Scientist: This site on primosomal replication protein N, from Betaproteobacteria, mixes charged arginines with a proline and a phenylalanine. How does a binder cover the nonpolar groups while satisfying the charges beside them?

The target is: MDRNQLLLDAEVLDVGDVRSTPGGIATVALRLRHVSEQVEAGGARTAEVTIDASAFGAVAPKLGALGKGQRIAVKGFLTKRSARSDIPVLHINEFKIIETR

The starting minibinder is: SLADSEKEPKIVFKVPNVAEDVDAVVVQYSETDFVVYVQVNGEYIPHEHPVEASSLEEAIEEVKNNPEDFVPDEYLQ

The predicted pose of the binder on its target:
């Protein structure tokens, strides 16, 4: 089985309302911003990215309680929104709140 | 009824058989808030795709004409 697991520390830029799918499952959408220092080809560089995220099930209400500016460590996987979209969405399986410095 | 409250899904349109055993279901949460959910073998999967539309008619037209745009790639093949 090919691996697809993303671990990311990020700041919440936006969190949508928690709502139910027609199947009765909780869902929420978020926008996350990540900034880090990386080493690439022997040189230092800054990595910065904003990514759309979604969650389904029991994790969704917990994410829905977050506010803008909170920092979280997320675990999930990446997939395209659809066949004709190059926009990746991070599907969050679990998260922890991390302290701001 | 509970179906009339904001944040409760209201199914307003369905595109059957976007692919074998795959249906796209258009849901309205408010006057301008539309989302597509996907059924595979009759079961909803953990996937949603917003529809950029300002009216019900526009949302239905967009999904009706472009249903594959709202379905995950893995279910189209």
């Amino acid at each position: 089985m090919d691996r697809n697991q993303l671990l990311l520390d990020a700041e919440v830029l936006d969190v949508g309302d928690v709502r139910s799918t027609p199947g009765g499952i909780a869902t929420v959408a978020l926008r996350l911003r990540h900034v880090s220092e990386q080493v690439e080809a022997g040189g230092a560089r800054t990595a910065e990215v904003t990514i759309d995220a979604s969650a389904f099930g029991a994790v969704a209400p917990k994410l829905g309680a977050l506010g803008k500016g909170q920092r979280i460590a997320v675990k999930g996987f990446l997939t395209k929104r659809s066949a004709r979209s190059d926009i990746p969405v991070l599907h969050i399986n679990e998260f922890k709140i991390i302290e701001t410095r | 009824s509970l179906a009339d409250s904001e944040k409760e899904p209201k199914i307003v349109f369905k595109v059957p058989n976007v692919a074998e055993d795959v249906d796209a279901v258009v849901v309205q949460y408010s006057e301008t808030d539309f989302v597509v959910y996907v059924q595979v073998n009759g079961e909803y999967i953990p996937h949603e795709h917003p529809v950029e539309a300002s009216s019900l008619e526009e949302a239905i037209e967009e999904v009706k004409n472009n249903p594959e745009d709202f379905v995950p790639d893995e279910y189209l093949q």

Colleague: All structures and binding effects here come from a computer model's assessment of the interface, not from measurement. I label target residues as such; the rest are the binder's.

Scientist: What does P46L/H47D do, in a binder loop?

Colleague: It is predicted to improve binding and becomes the baseline. Leu46 rests on target Phe56, as proline does. His47 only grazes target Phe56 and Arg81, whereas Asp47 hydrogen-bonds to target His91. Either a more adaptable nonpolar side chain or the new bond could be responsible.

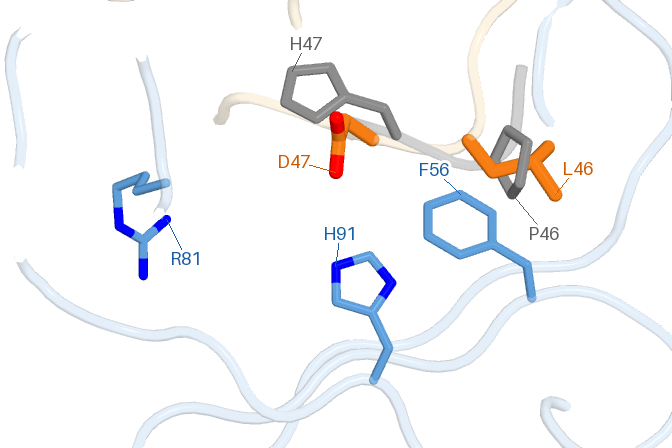
P46L/H47D beside target Phe56, Arg81 and His91, with old side chains gray, new ones orange and target residues blue. Only one of the repeated predictions is pictured each time, with dashes for its possible hydrogen bonds; some don't hold up in repeat predictions, and the text doesn't count them.

Scientist: And the loop changes L46D/D47S/D73E?

Colleague: Predicted affinity decreases. Position 46 leaves target Phe56 to hydrogen-bond with target Thr21, Ser47 loses the bond to target His91, and Glu73 trades packing on target Ala83 for a salt bridge to target Lys80. Uncovering the aromatic ring may be costly.

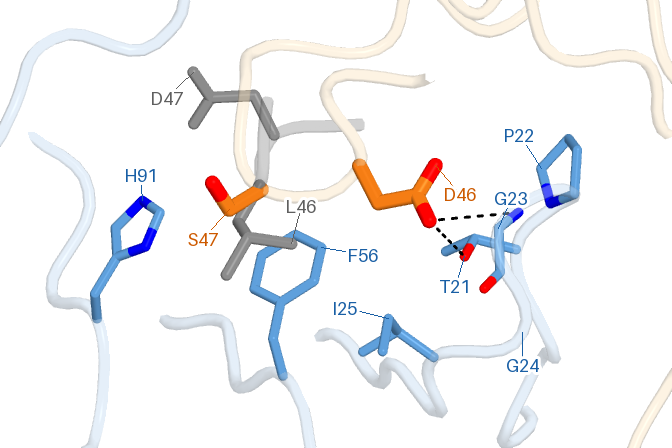
L46D/D47S near target Thr21, Phe56 and His91.

Scientist: What about D4T/Y29Q/Y44I?

Colleague: It is expected to be a much weaker binder, with no reliable placement. In the baseline, Asp4 has no steady contact, but Tyr29, on the second strand, lies against target Arg19 and bonds to the backbone of target Ser20. Loop residue Tyr44 covers target Pro22 and Gly23. Losing both rings plausibly removes important packing.

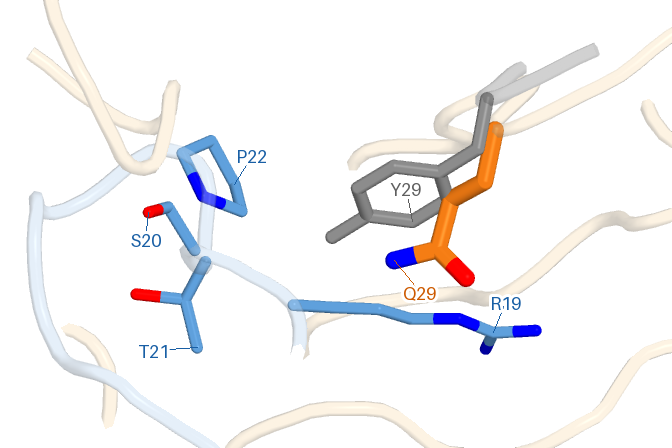
Y29Q overlaid on the earlier pose, beside target Arg19 and Ser20.

Scientist: How does P9S/H49D/D73E fare?

Colleague: The modelled interface deteriorates sharply, leaving the pose uncertain. In the baseline loops, Pro9 meets target Ser20, His49 brushes target Arg81 and Ser82, and Asp73 meets target Ala83. No single change can be blamed.

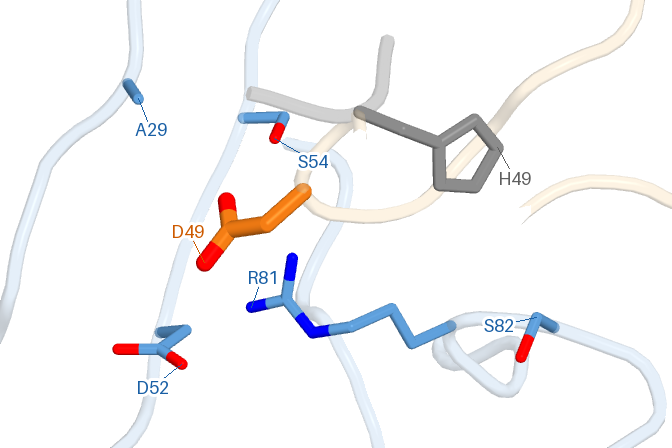
H49D overlaid on the earlier pose, near target Asp52, Arg81 and Ser82.

Scientist: Suppose the loops carry A3M/S5W/D47V?

Colleague: That is predicted to impair binding. The bulkier Met3 and Trp5 find no firm contact, while Val47 cannot hydrogen-bond to target His91. Lys7 also loses its backbone bond to target Ser20. Hydrophobic bulk seems of little use without a partner surface.

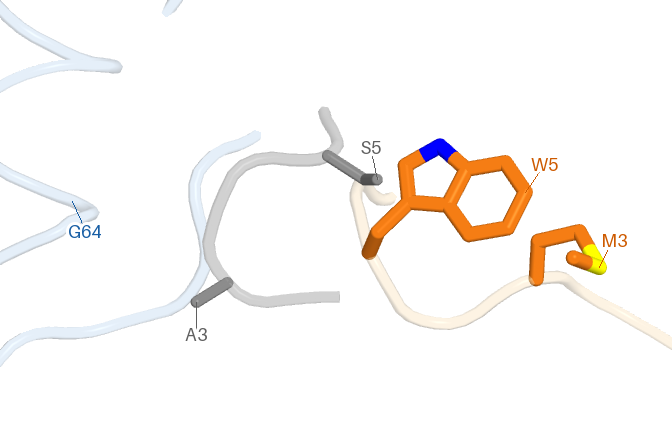
S5W/A3M with target Gly64.

Scientist: And E8K/V27N?

Colleague: Predicted affinity decreases greatly, and no dependable pose emerges. In the baseline, Glu8 only skims target Ser20, while Val27, on the second strand, touches target Pro22. A polar amide may suit that ring poorly, and lysine may be unwelcome near the target's arginines.

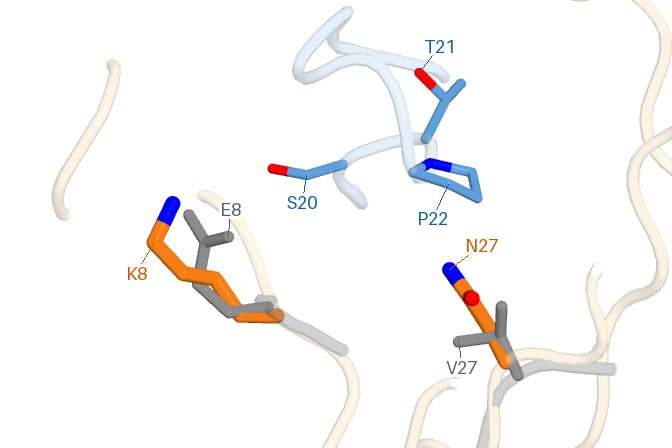
V27N/E8K beside target Ser20, Thr21 and Pro22.

Scientist: What does D4S do alone?

Colleague: Predicted affinity is essentially unchanged, so Asp4 stays. Neither side chain at this loop position holds a steady contact with the target.

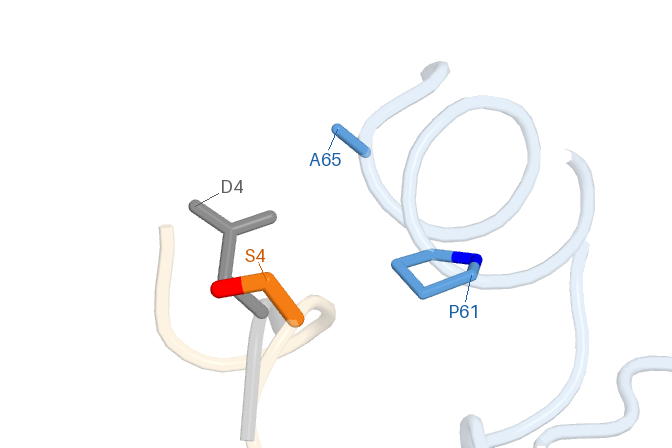
D4S with target Pro61 and Ala65.

Scientist: How about L46V/D47G/E48L?

Colleague: It is expected to be a far weaker binder, without a trustworthy pose. It shortens the side chain on target Phe56, removes the partner of target His91, and deletes a negative charge near target Arg19. Glycine may also loosen the loop.

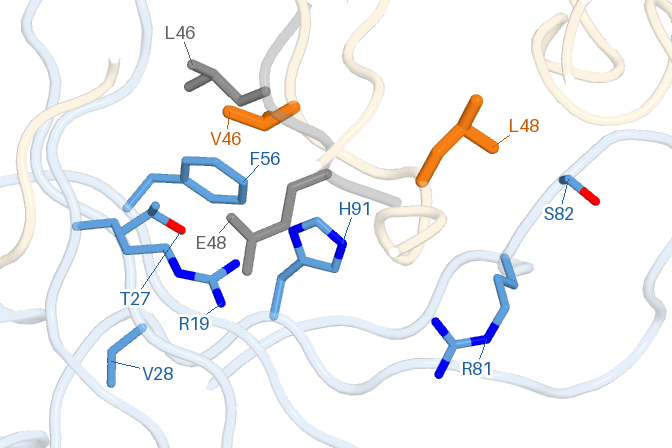
E48L/L46V overlaid on the earlier pose, near target Arg19, Thr27 and Phe56.

Scientist: Y29F removes just a hydroxyl. What follows?

Colleague: The modelled interface deteriorates. Phe29 still lies against target Arg19 but cannot hydrogen-bond to the backbone of target Ser20, and bonds from Asp47, Glu68 and Val71 disappear too. The hydroxyl probably helps position the binder.

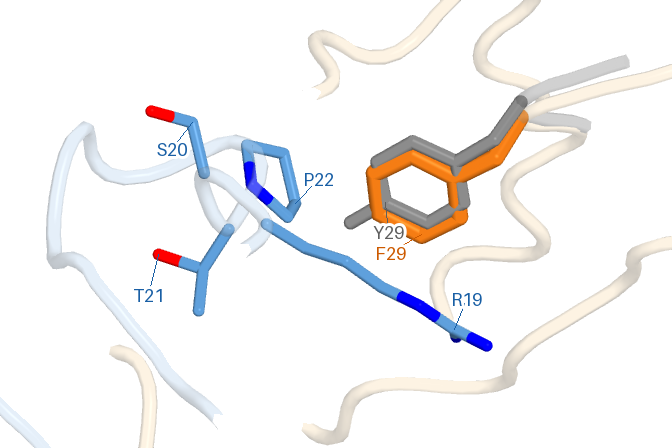
Y29F beside target Arg19 and Ser20.

Scientist: And D47H/D73E?

Colleague: Predicted affinity holds about level, and the baseline stays. His47 gives up the bond to target His91, while Glu73 bridges to target Lys80 and still touches target Ala83. Either that bond is dispensable or the changes offset each other.

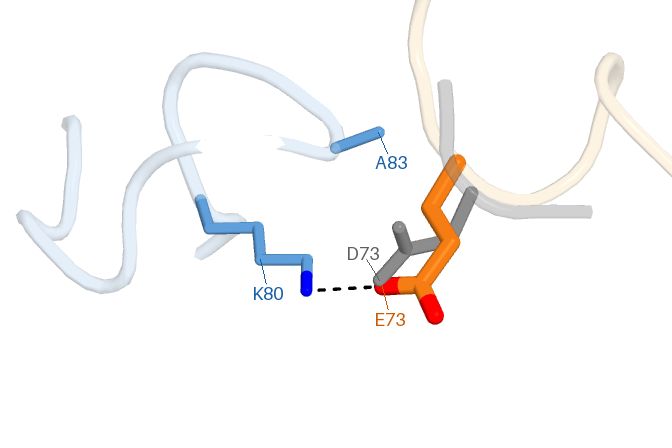
D73E beside target Lys80 and Ala83.

Scientist: What about K14E, on the first strand?

Colleague: It is predicted to impair binding. Neither residue steadily touches the target, so the contacts leave this unexplained.

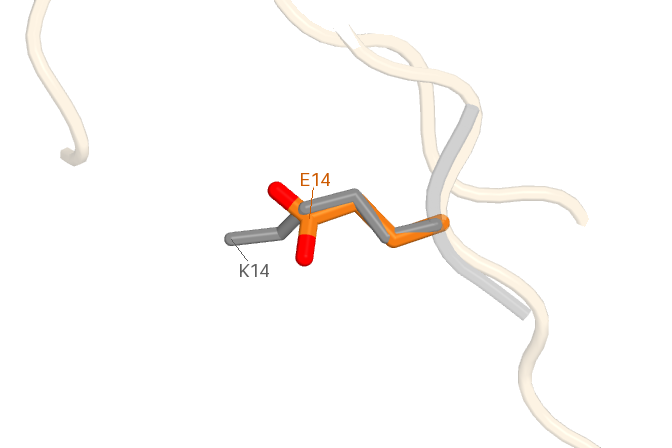
K14E, with no target residue near enough to draw.

Scientist: And V27A, on the second strand?

Colleague: The modelled interface improves, making this the baseline. Alanine scarcely reaches target Pro22, which valine packs against, but the binder shifts. Pro9 now meets target Thr21 and Pro22, and Ile11 also reaches that proline, while Lys7 releases target Asp17 and Val18. The smaller side chain seems to let its neighbors settle around the ring.

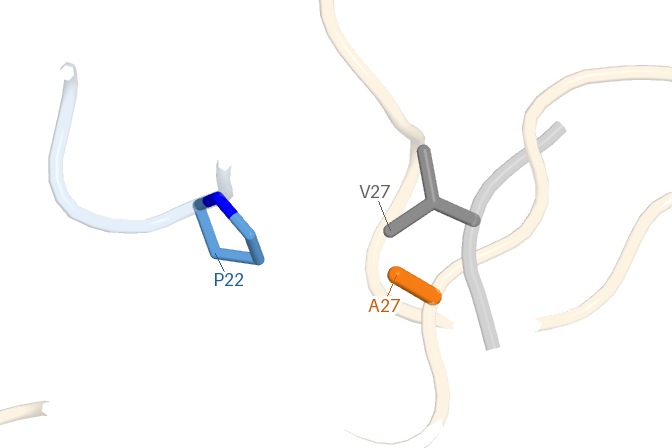
V27A beside target Pro22.

Scientist: What happens with the loop change K7G?

Colleague: Predicted binding stays about the same, and Lys7 is kept. Its hydrogen bond to target Ser20 runs between backbones, so glycine makes it too.

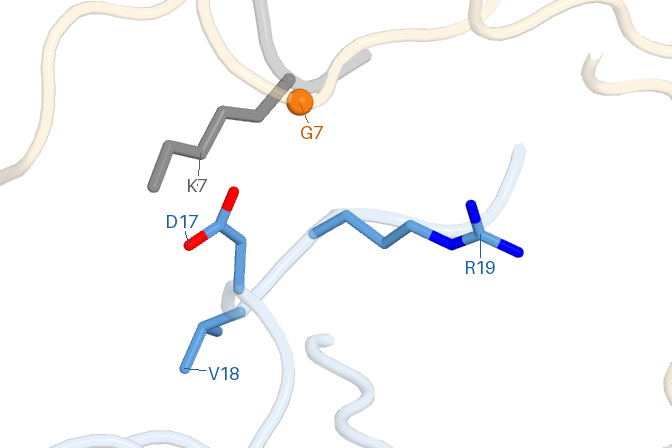
K7G near target Asp17, Val18 and Arg19.

Scientist: And K7G/I11V together?

Colleague: The modelled interface is comparable, so neither is adopted. Gly7 preserves the backbone bond, and Val11, on the first strand, still reaches target Pro22.

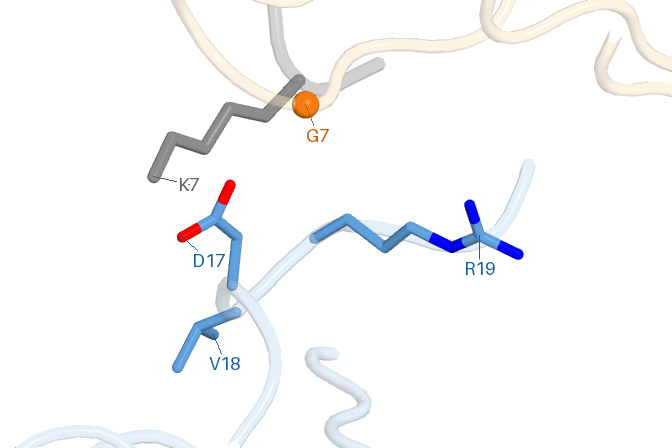
K7G from the paired design, near target Asp17, Val18 and Arg19.

Scientist: How does D33W/Y44F/D69H compare?

Colleague: It is expected to be a weaker binder. Trp33, on the third strand, and His69, in a loop, touch target Arg19 and Arg84 respectively, but forfeit the aspartates' salt bridges. Phe44 keeps tyrosine's packing. The pose shifts, taking Pro9 and Ile11 off target Pro22. Lost charge pairing is a plausible cause, though not isolated.

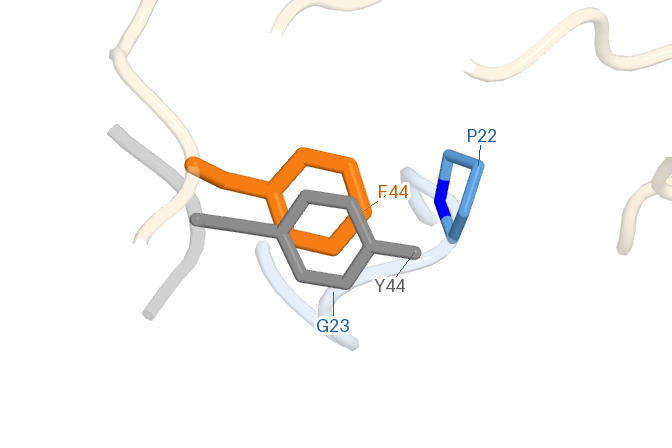
Y44F beside target Pro22 and Gly23.

Scientist: What about I11V by itself?

Colleague: Predicted affinity decreases. Valine still touches target Pro22, but His49 loses its hold on target Ala83, and Phe70 leaves target Arg84. The local contact doesn't explain why this differs from K7G/I11V.

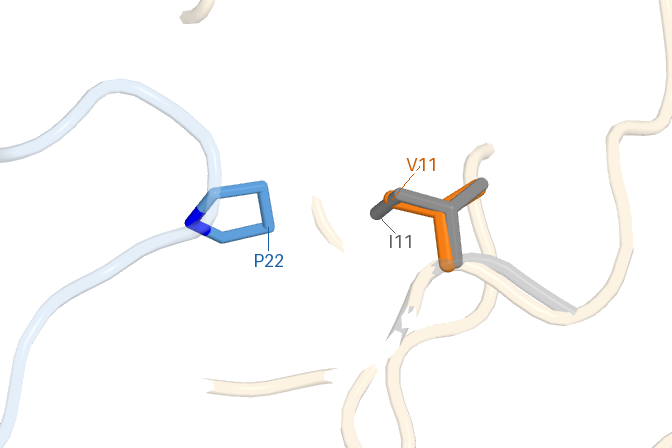
I11V beside target Pro22.

Scientist: And A3P/I11V/A19S?

Colleague: Predicted affinity increases, and all three changes join the baseline. Loop positions 3 and 19 have no steady target contact before or after, and Val11 stays on target Pro22. Target Arg84 exchanges salt bridges with Glu62 and Asp69 for one with Asp73 and a bond to Val71's backbone. Since I11V alone is unfavorable, the loop changes may help indirectly.

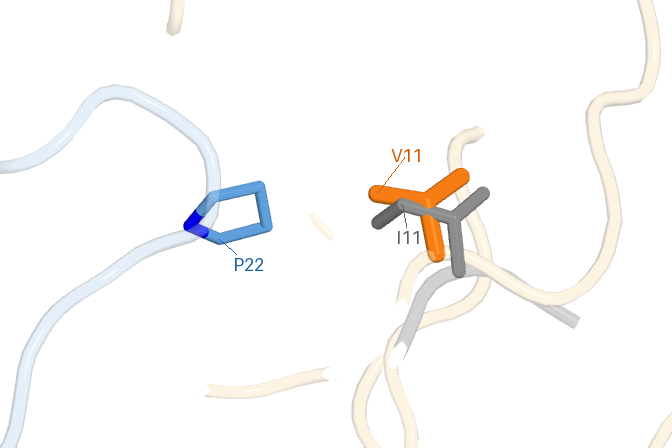
I11V from the combined design, beside target Pro22.

Scientist: What does D73Q do?

Colleague: The modelled interface deteriorates severely. Neutral glutamine rests on target Ala83 instead of bridging to target Arg84, which returns to Asp69. Glu48 loses its salt bridge to target Arg19, and His49 its contacts with target Ala83. The charge at position 73 appears to support this whole arrangement.

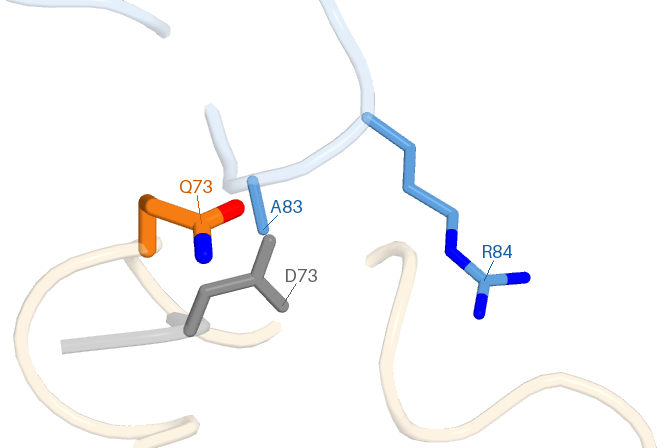
D73Q beside target Ala83 and Arg84.

Scientist: Which design comes out best overall?

Colleague: The one carrying A3P/I11V/A19S/V27A/P46L/H47D. It is expected to be a much stronger binder than the start, and its interface is predicted with confidence.

Its sequence is: SLPDSEKEPKVVFKVPNVSEDVDAVVAQYSETDFVVYVQVNGEYILDEHPVEASSLEEAIEEVKNNPEDFVPDEYLQ

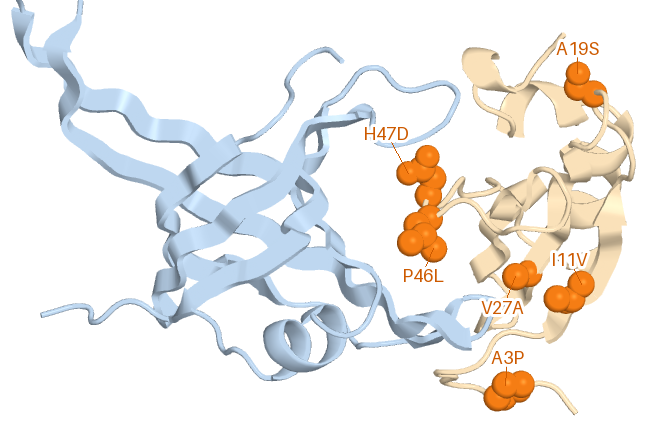
The final complex, with the target pale blue, the binder pale orange and side chains differing from the start as orange spheres.

Scientist: So what does this target want from a binder?

Colleague: The predictions favor nonpolar and aromatic packing around target Pro22, supplied by Pro9, Val11, Tyr37 and Tyr44, with a small alanine at position 27. Leu46 supplies a hydrophobic cover for target Ile25 and Phe56. Tyr29's hydroxyl and the backbone at position 7 bond to the backbone of target Ser20, and His49 to that of target Ala83. Acidic side chains meet the arginines: Asp33 and Glu48 for target Arg19, and Asp73 for target Arg84.

Single changes argue against removing Tyr29's hydroxyl, neutralizing Asp73 or reversing Lys14's charge, and Val11 is favored only in combination. Less certainly, the combined changes argue against polar residues at 27 or 46, giving up the rings at 29 and 44, and trading salt bridges for bulk.